# Reading a minibinder interface, one mutant at a time

The target, a bacterial RibD C-terminal domain protein: MQVFLIAAMTLDGYIARSALERSFDWTTPEDKVFYISKIKEAMHMVLGSTTLKTFSRFPRGMTCYIYTRHPENFSSEGLSSAATFEPTNESPQALVKRLAAAGVEKLAICGGATIYSQFLQAGVVNKLYLTIEPILFGQGVRLFSGESLEQRLQLVKSEKMNETGTVLVEYDVLGIQPSDG

The starting design, a 94-residue minibinder: MSKEEKEALEFFQEKADELYDLYDAAQYQKYIIKLKKIKWKEKGNKKIVKVIEKQIKENEKIIKEIEKQIEETLKIIDALTGKKTKKDLGYAQN

Structure prediction before any mutation:
């Protein structure tokens, strides 16, 4: 199973000015279109409960794994009927093992920062799709906390997405291979 | 709500979902065409860039028609539910 992390960030490595800021407000249309295409290729996505609140609709048939400390308190009231929502507090390794056994081919890690960090530190992410916007924040929420983690990457692709200079970078995470099932 | 109204609601909700899928596909096609424009512009081929610009305009007309059909479908859904559904042309991010 491919487990990919997908994120938009500023050139200086921030995903938001503050914890509640939506990336939609500062990212380009090309980032948004690419993001949608990748989550639709997966049809399985991981979200933190705070990040879930920023979503207004979901692709039809999407399964969303919502990370919350208290899954028993989760309510899907007011959420889209087009998608399935599974609240969970299982470890990233346990989720990935369970989904691979169920025949899931791709899993999108969609944030926020806590979720990105948890899945990266668990060693289950094997691919990164990063959109680098031509903007500097100088401070804010980082994609990764900078804890004691050293992870080698192999560039697969870099591509200018628009004339203003949004750049997509695709990396393989070295030593982490896609699960066959 | 009557049985007939519930069936109509399900029909138009499914139609809206299909239209959003078409919208997403059309937006992705526009993105791919724009990537081709960037590559040919860097090569300096003005003739091919002009052809690609025409393709982008044709794709934009398709997108506008899909948006119109989404809006019309949401109005029917609102009439059936007594609520007001906001047209949302994208997913939330991060």
């Amino acid at each position: 199973m491919q487990v990919f992390l997908i994120a938009a960030m500023t050139l200086d490595g921030y995903i938001a000015r503050s914890a509640l800021e939506r990336s939609f407000d500062w990212t380009t249309p090309e980032d948004k279109v690419f993001y949608i295409s990748k989550i639709k290729e997966a049809m399985h996505m991981v979200l933190g409960s705070t990040t879930l609140k920023t979503f207004s609709r979901f692709p039809r048939g999407m399964t969303c794994y919502i990370y919350t400390r208290h899954p028993e308190n989760f309510s899907s009231e007011g959420l889209s009927s087009a998608a399935t929502f599974e609240p969970t507090n299982e470890s990233p390794q346990a989720l990935v093992k369970r989904l691979a056994a169920a025949g899931v081919e791709k899993l999108a890690i969609c944030g926020g920062a806590t979720i990105y960090s948890q899945f990266l530190q668990a060693g289950v992410v094997n691919k990164l799709y990063l959109t680098i916007e031509p903007i500097l924040f100088g401070q804010g929420v980082r994609l990764f906390s900078g804890e004691s983690l050293e992870q080698r990457l192999q560039l697969v692709k870099s591509e200018k997405m628009n004339e203003t200079g949004t750049v997509l970078v695709e990396y393989d995470v070295l030593g982490i291979q896609p699960s066959d099932g | 709500m009557s049985k007939e109204e519930k069936e109509a609601l399900e029909f138009f909700q499914e139609k809206a979902d299909e239209l959003y899928d078409l919208y997403d596909a059309a937006q992705y096609q526009k993105y791919i065409i724009k990537l081709k424009k960037i590559k040919w512009k860097e090569k300096g081929n003005k003739k091919i860039v002009k052809v690609i610009e025409k393709q982008i305009k044709e794709n934009e007309k398709i997108i506008k028609e899909i948006e119109k059909q989404i809006e019309e479908t949401l109005k029917i859904i609102d009439a059936l539910t007594g609520k007001k559904t906001k047209k949302d042309l994208g997913y939330a991010q991060n």

The site on the target combined a helical stretch, including E30, V33, I36, S37 and K40, with a loop running from F55 to R60 and a patch from E159 to E163. The binder laid its first helix across all three, while its C-terminal loop, or tail, ran alongside the target's 55–60 loop.

All structures and binding effects here were computed, and only experiments could confirm them. Each mutant was built from the best design so far, called the incumbent, and compared with it.

## 1. Q93N

The predicted effect of Q93N was that binding became neither stronger nor weaker. Glutamine 93, in the binder's tail, had rested against target Y35. Asparagine, which carries the same amide on a shorter arm, gave up that contact and formed backbone hydrogen bonding with target S23. The two arrangements may have been worth about the same. The starting design remained the incumbent.

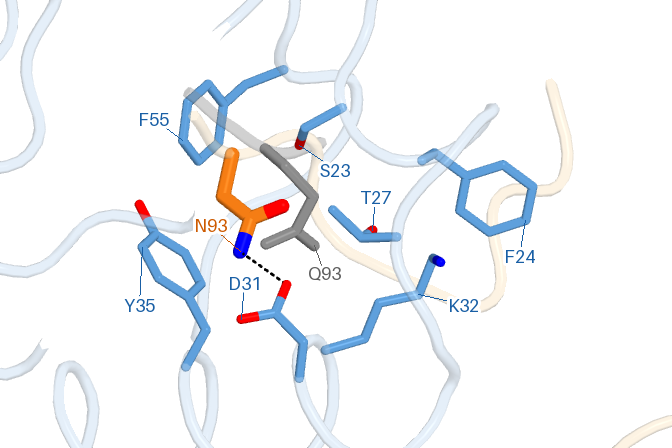
Close-up of Q93N with target S23, F24 and Y35, showing the old side chain in gray, the new one in orange and target residues in blue. Each close-up shows one of several predicted models, with close polar atoms joined by dashes; the text counts only contacts that most of the models share.

## 2. Y28H and Q93R

Following Y28H and Q93R, predicted binding was reduced. Y28, on the binder's first helix, had covered target V33 and S37, which the smaller, more polar histidine only grazed. In the tail, R93 kept the contact with target Y35 and added packing against A7 and A8, backbone hydrogen bonding with S23 and a salt bridge to D31.

The lost packing at position 28 may have outweighed these additions, although burying arginine can itself be costly. The two effects could not be separated, and neither substitution was kept.

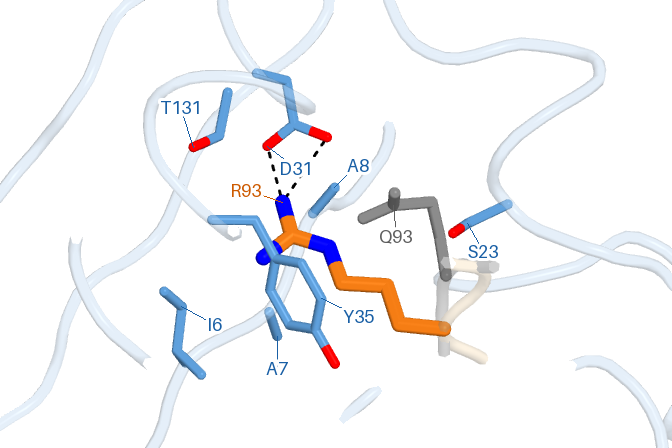
Close-up of Q93R with target A7, A8, S23, D31 and Y35.

## 3. E18Y and Y28D

The pair E18Y and Y28D was predicted to be strongly affinity-reducing. No reliable bound arrangement emerged, so there were no new contacts to inspect. Both positions lay on the binder's first helix, where E18 had only brushed target R60 and Y28 had packed against V33 and S37. Replacing an aromatic ring with a short, charged group beside a valine was a plausible cause, but the new tyrosine at 18 could also have contributed. The incumbent stood.

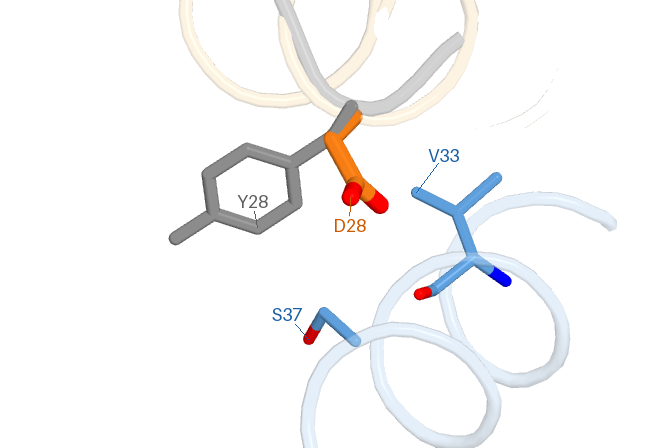
Close-up of Y28D, overlaid on the incumbent's pose, with target V33 and S37.

## 4. L35D and Y91F

What L35D and Y91F did, in the prediction, was reduce binding sharply, leaving no dependable model of the complex. Binder L35, on the first helix, had leaned on target E159 and M161. An aspartate there would offer the methionine little nonpolar surface and could repel the glutamate.

Y91, in the tail, had packed against target I36, R57, F58 and P59 and hydrogen-bonded to R57. Phenylalanine preserves the ring but lacks the hydrogen-bonding hydroxyl. Either change could have mattered, and both were discarded.

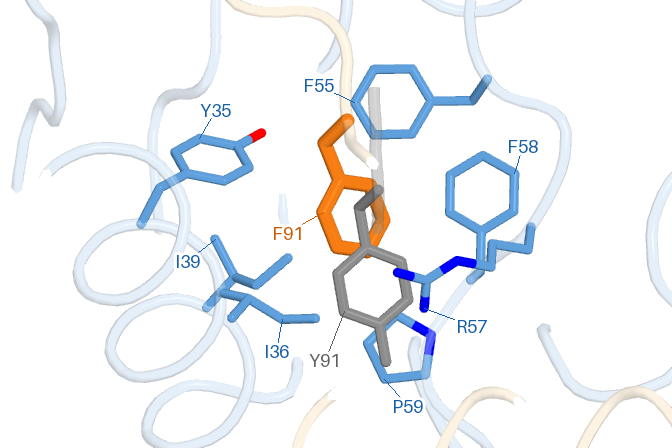
Close-up of Y91F with target I36, R57, F58 and P59.

## 5. N94G

For N94G, the computed result was essentially no change from the incumbent. The binder's last residue had made only glancing contact with target S23, T51, T54 and C110, and glycine brushed a partly different set, including I15 and Y116. Since removing the side chain made so little difference, it had probably contributed little. The incumbent was retained.

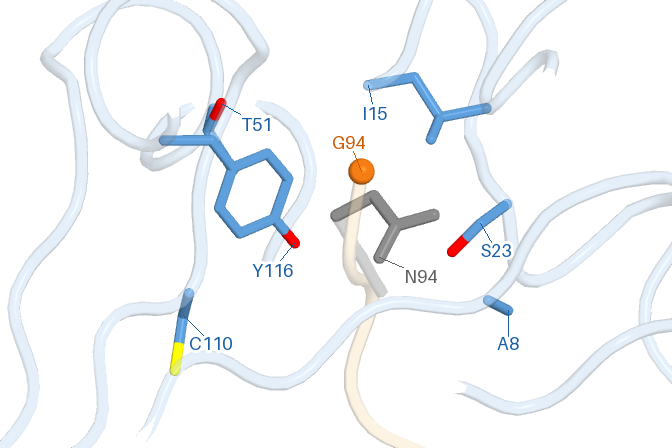
Close-up of N94G with target I15, S23, T51, C110 and Y116.

## 6. D24I

Against the incumbent, D24I was predicted to bind far more weakly, and it could not be placed on the target with confidence. D24, on the binder's first helix, had formed salt bridges with both K40 and R57 of the target while packing against I36. Isoleucine might suit that last neighbour, but it cannot pair with a positive charge. This single substitution suggested that the carboxylate was central to the interface, and the aspartate stayed.

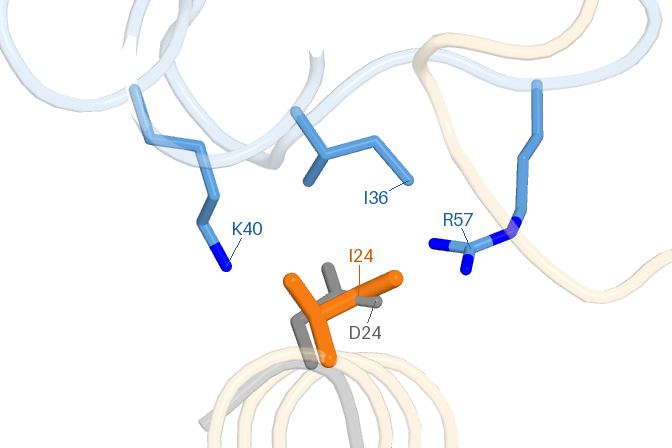
Close-up of D24I, overlaid on the incumbent's pose, with target I36, K40 and R57.

## 7. Y28L and L35N

The predicted effect of Y28L with L35N was much weaker binding, again without a trustworthy pose. On the binder's first helix, leucine would stay hydrophobic at 28 but lack the broad ring that had covered target V33 and S37. Asparagine at 35 would present a polar amide where leucine had met target E159 and M161.

Both positions had now featured in several unfavorable mutants, always alongside another substitution, so the case for the original residues was only suggestive. The pair was dropped.

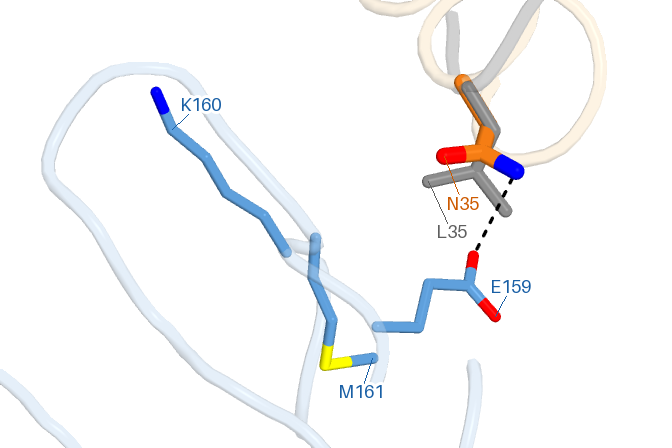
Close-up of L35N with target E159, K160 and M161.

## 8. I38V and D88E

Following I38V and D88E, modelled binding to the target was reduced. On the binder's first helix, valine still packed against target N162, though with one carbon fewer than isoleucine. In the tail, E88 preserved the hydrogen bond to target S56 and the backbone hydrogen bond to R57, but its packing moved from R57 to S56.

These modest differences did not clearly explain the decline. Even conservative substitutions may disturb a close fit, and neither was carried forward.

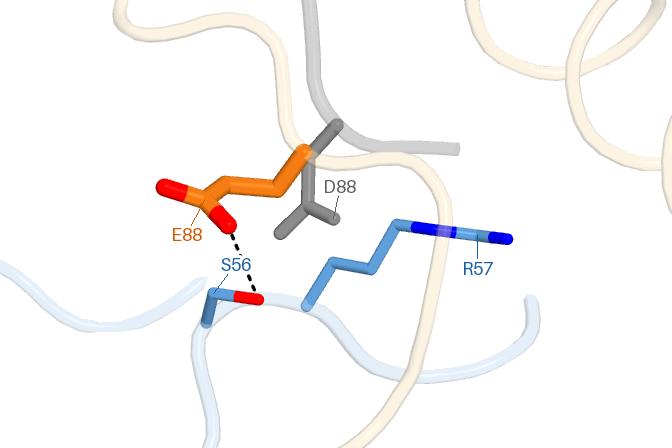
Close-up of D88E with target S56 and R57.

## 9. A92W

A92W was predicted to be affinity-enhancing. Alanine 92, in the binder's tail, had packed only against target T54. Tryptophan reached target F24, K32, Y35, I36 and F55 and made a backbone hydrogen bond to S56. Its neighbours gained too, as binder Y91 paired its backbone with that of target S56, and binder Q93 did likewise with T54 while packing against S56. Binder D24 lost its packing against target I36.

The large indole ring probably filled a mostly aromatic, nonpolar pocket that alanine had left vacant, settling the adjacent backbone against the target. This mutant became the incumbent.

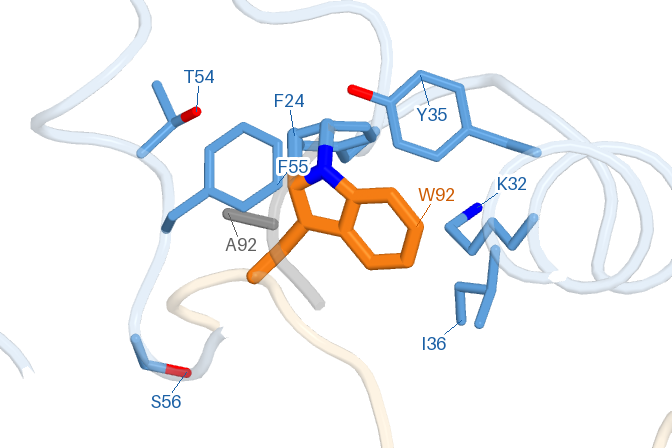
Close-up of A92W with target F24, K32, Y35, I36 and F55.

## 10. D17Y and G90N

What D17Y and G90N did together was boost predicted binding. On the binder's first helix, D17 had packed against target R60 without forming a salt bridge. Tyrosine kept that contact and extended to target A82, and aromatic rings generally sit well against arginine. In the tail, the backbone hydrogen bond at position 90 switched from target R57 to S56.

Broader packing, a better-seated tail, or both could have accounted for the gain. The two substitutions joined W92 in the new incumbent.

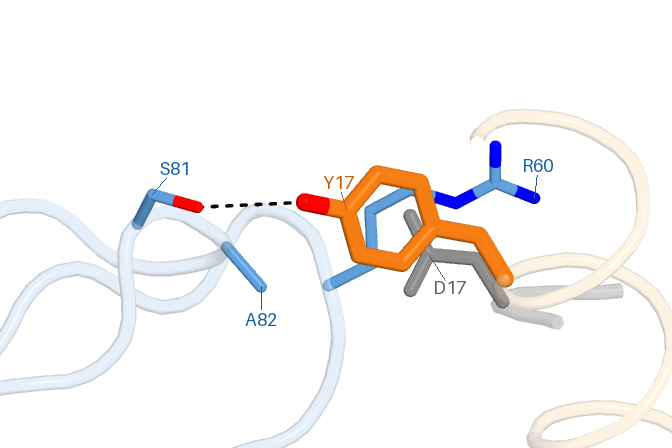
Close-up of D17Y with target R60, S81 and A82.

## 11. Y17W and D24Q

For Y17W with D24Q, the computed result was a large regression from the incumbent. Binder W17 touched the same target residues as tyrosine had, R60 and A82. Binder Q24 packed against target I36 but, being neutral, lost both salt bridges to K40 and R57. The tail also lost hydrogen bonds from L89 and Y91 to target R57, and from Q93 to the backbone of target F55.

Given the D24I result, the missing charge was the likelier cause, though tryptophan was not cleared. D24 may have held target R57 where the tail could also engage it. Neither substitution was kept.

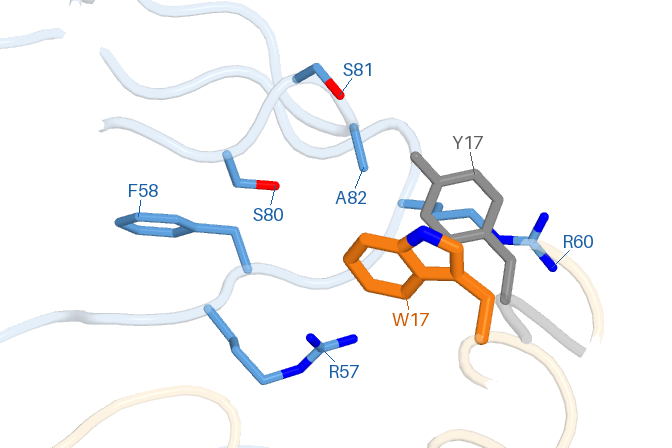
Close-up of Y17W with target R57, R60 and A82.

## 12. E42D

Against the incumbent, E42D was roughly equivalent in predicted binding. This position on the binder's first helix only skimmed target K160, with either acid in place. Opposite charges were nearby, but no salt bridge formed, which probably made side-chain length unimportant here. The incumbent kept its glutamate.

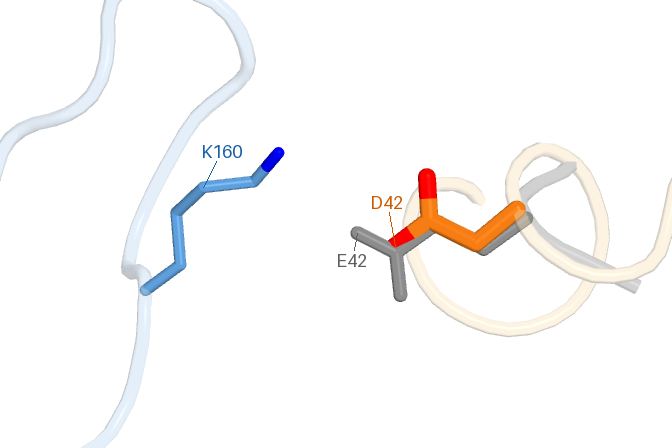
Close-up of E42D with target K160.

## 13. D24E

The predicted effect of D24E was weaker binding. Glutamate maintained the salt bridges to target K40 and R57 and added packing against I36, but binder L89 lost its backbone hydrogen bond to target R57.

The extra methylene may have shifted the arrangement around that arginine. Alongside the much larger predicted losses in the isoleucine and glutamine mutants, this suggested that position 24 needed negative charge first and a short reach second. D24 was retained.

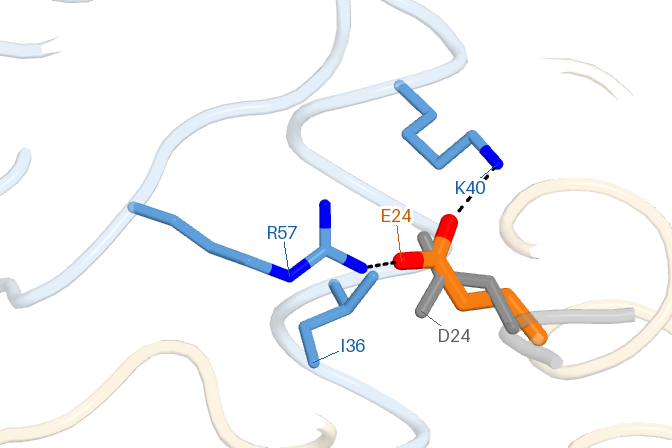
Close-up of D24E with target I36, K40 and R57.

## 14. E18N

Following E18N, predicted binding was practically unaltered. Glutamate on the binder's first helix had been only a marginal neighbour of target R60, whereas asparagine formed a hydrogen bond with it. The new bond may have merely offset the lost charge, or replaced a similar bond to water. The incumbent did not change.

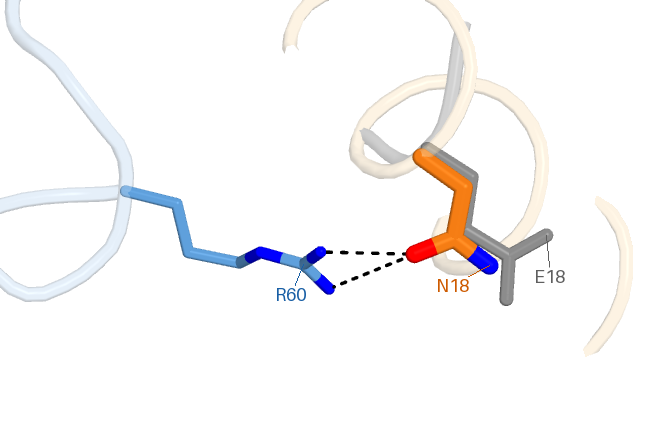
Close-up of E18N with target R60.

## 15. L35F

L35F was computed to be affinity-reducing. In the incumbent, binder L35 packed against target M161, but phenylalanine packed against E159 instead. Contacts with target S56 also shifted in the distant tail, where N90 and Y91 each lost a backbone hydrogen bond, Q93 gained one and D88 gained packing.

The rigid ring may have fitted the methionine poorly and nudged the whole binder. Together with the aspartate and asparagine mutants, this pointed toward a medium-sized nonpolar side chain at 35. Leucine stayed.

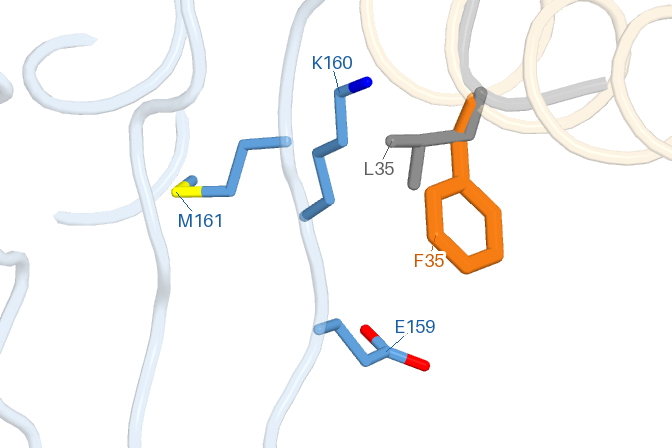
Close-up of L35F with target E159, K160 and M161.

## What this target wants from a binder

The best design overall came from mutant 10 and carried D17Y, G90N and A92W: MSKEEKEALEFFQEKAYELYDLYDAAQYQKYIIKLKKIKWKEKGNKKIVKVIEKQIKENEKIIKEIEKQIEETLKIIDALTGKKTKKDLNYWQN

It was predicted to bind far better than the starting design, with a confidently modelled interface.

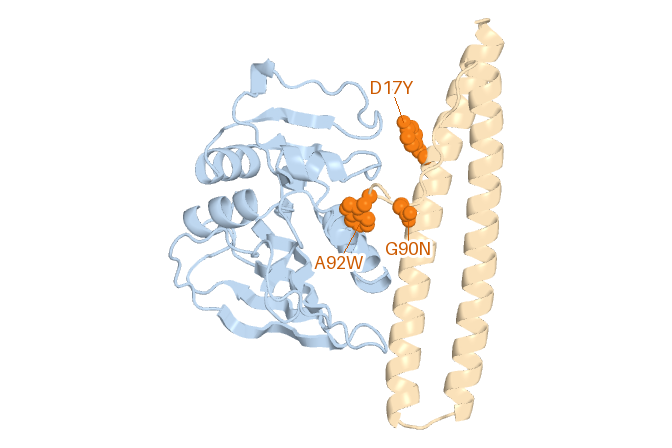
The whole final complex, with the target in pale blue, the binder in pale orange and side chains that differ from the start as orange spheres.

The predictions favored two features most clearly: aspartate at binder position 24, bridging target K40 and R57, and tryptophan at 92, filling the pocket around target F24, Y35, I36 and F55. They also favored binder Y17, against target R60 and A82, in combination with N90.

Leucine was preferred at binder position 35, against target M161. On the weaker evidence of paired substitutions, so were binder Y28 over target V33 and S37, Y91 against target R57 to P59, and I38 together with D88. Binder E14, D21 and K34 supplied further salt bridges, and Y20 and Y31 further packing, though none was varied. The single substitutions at 18, 42, 93 and 94 made little difference.

The predictions argued against neutralizing or lengthening D24, putting a polar or aromatic residue at 35, and removing the tyrosine at 28. Changes that cost the tail hydrogen bonds to target S56 and R57 also warranted caution, even when they added contacts elsewhere.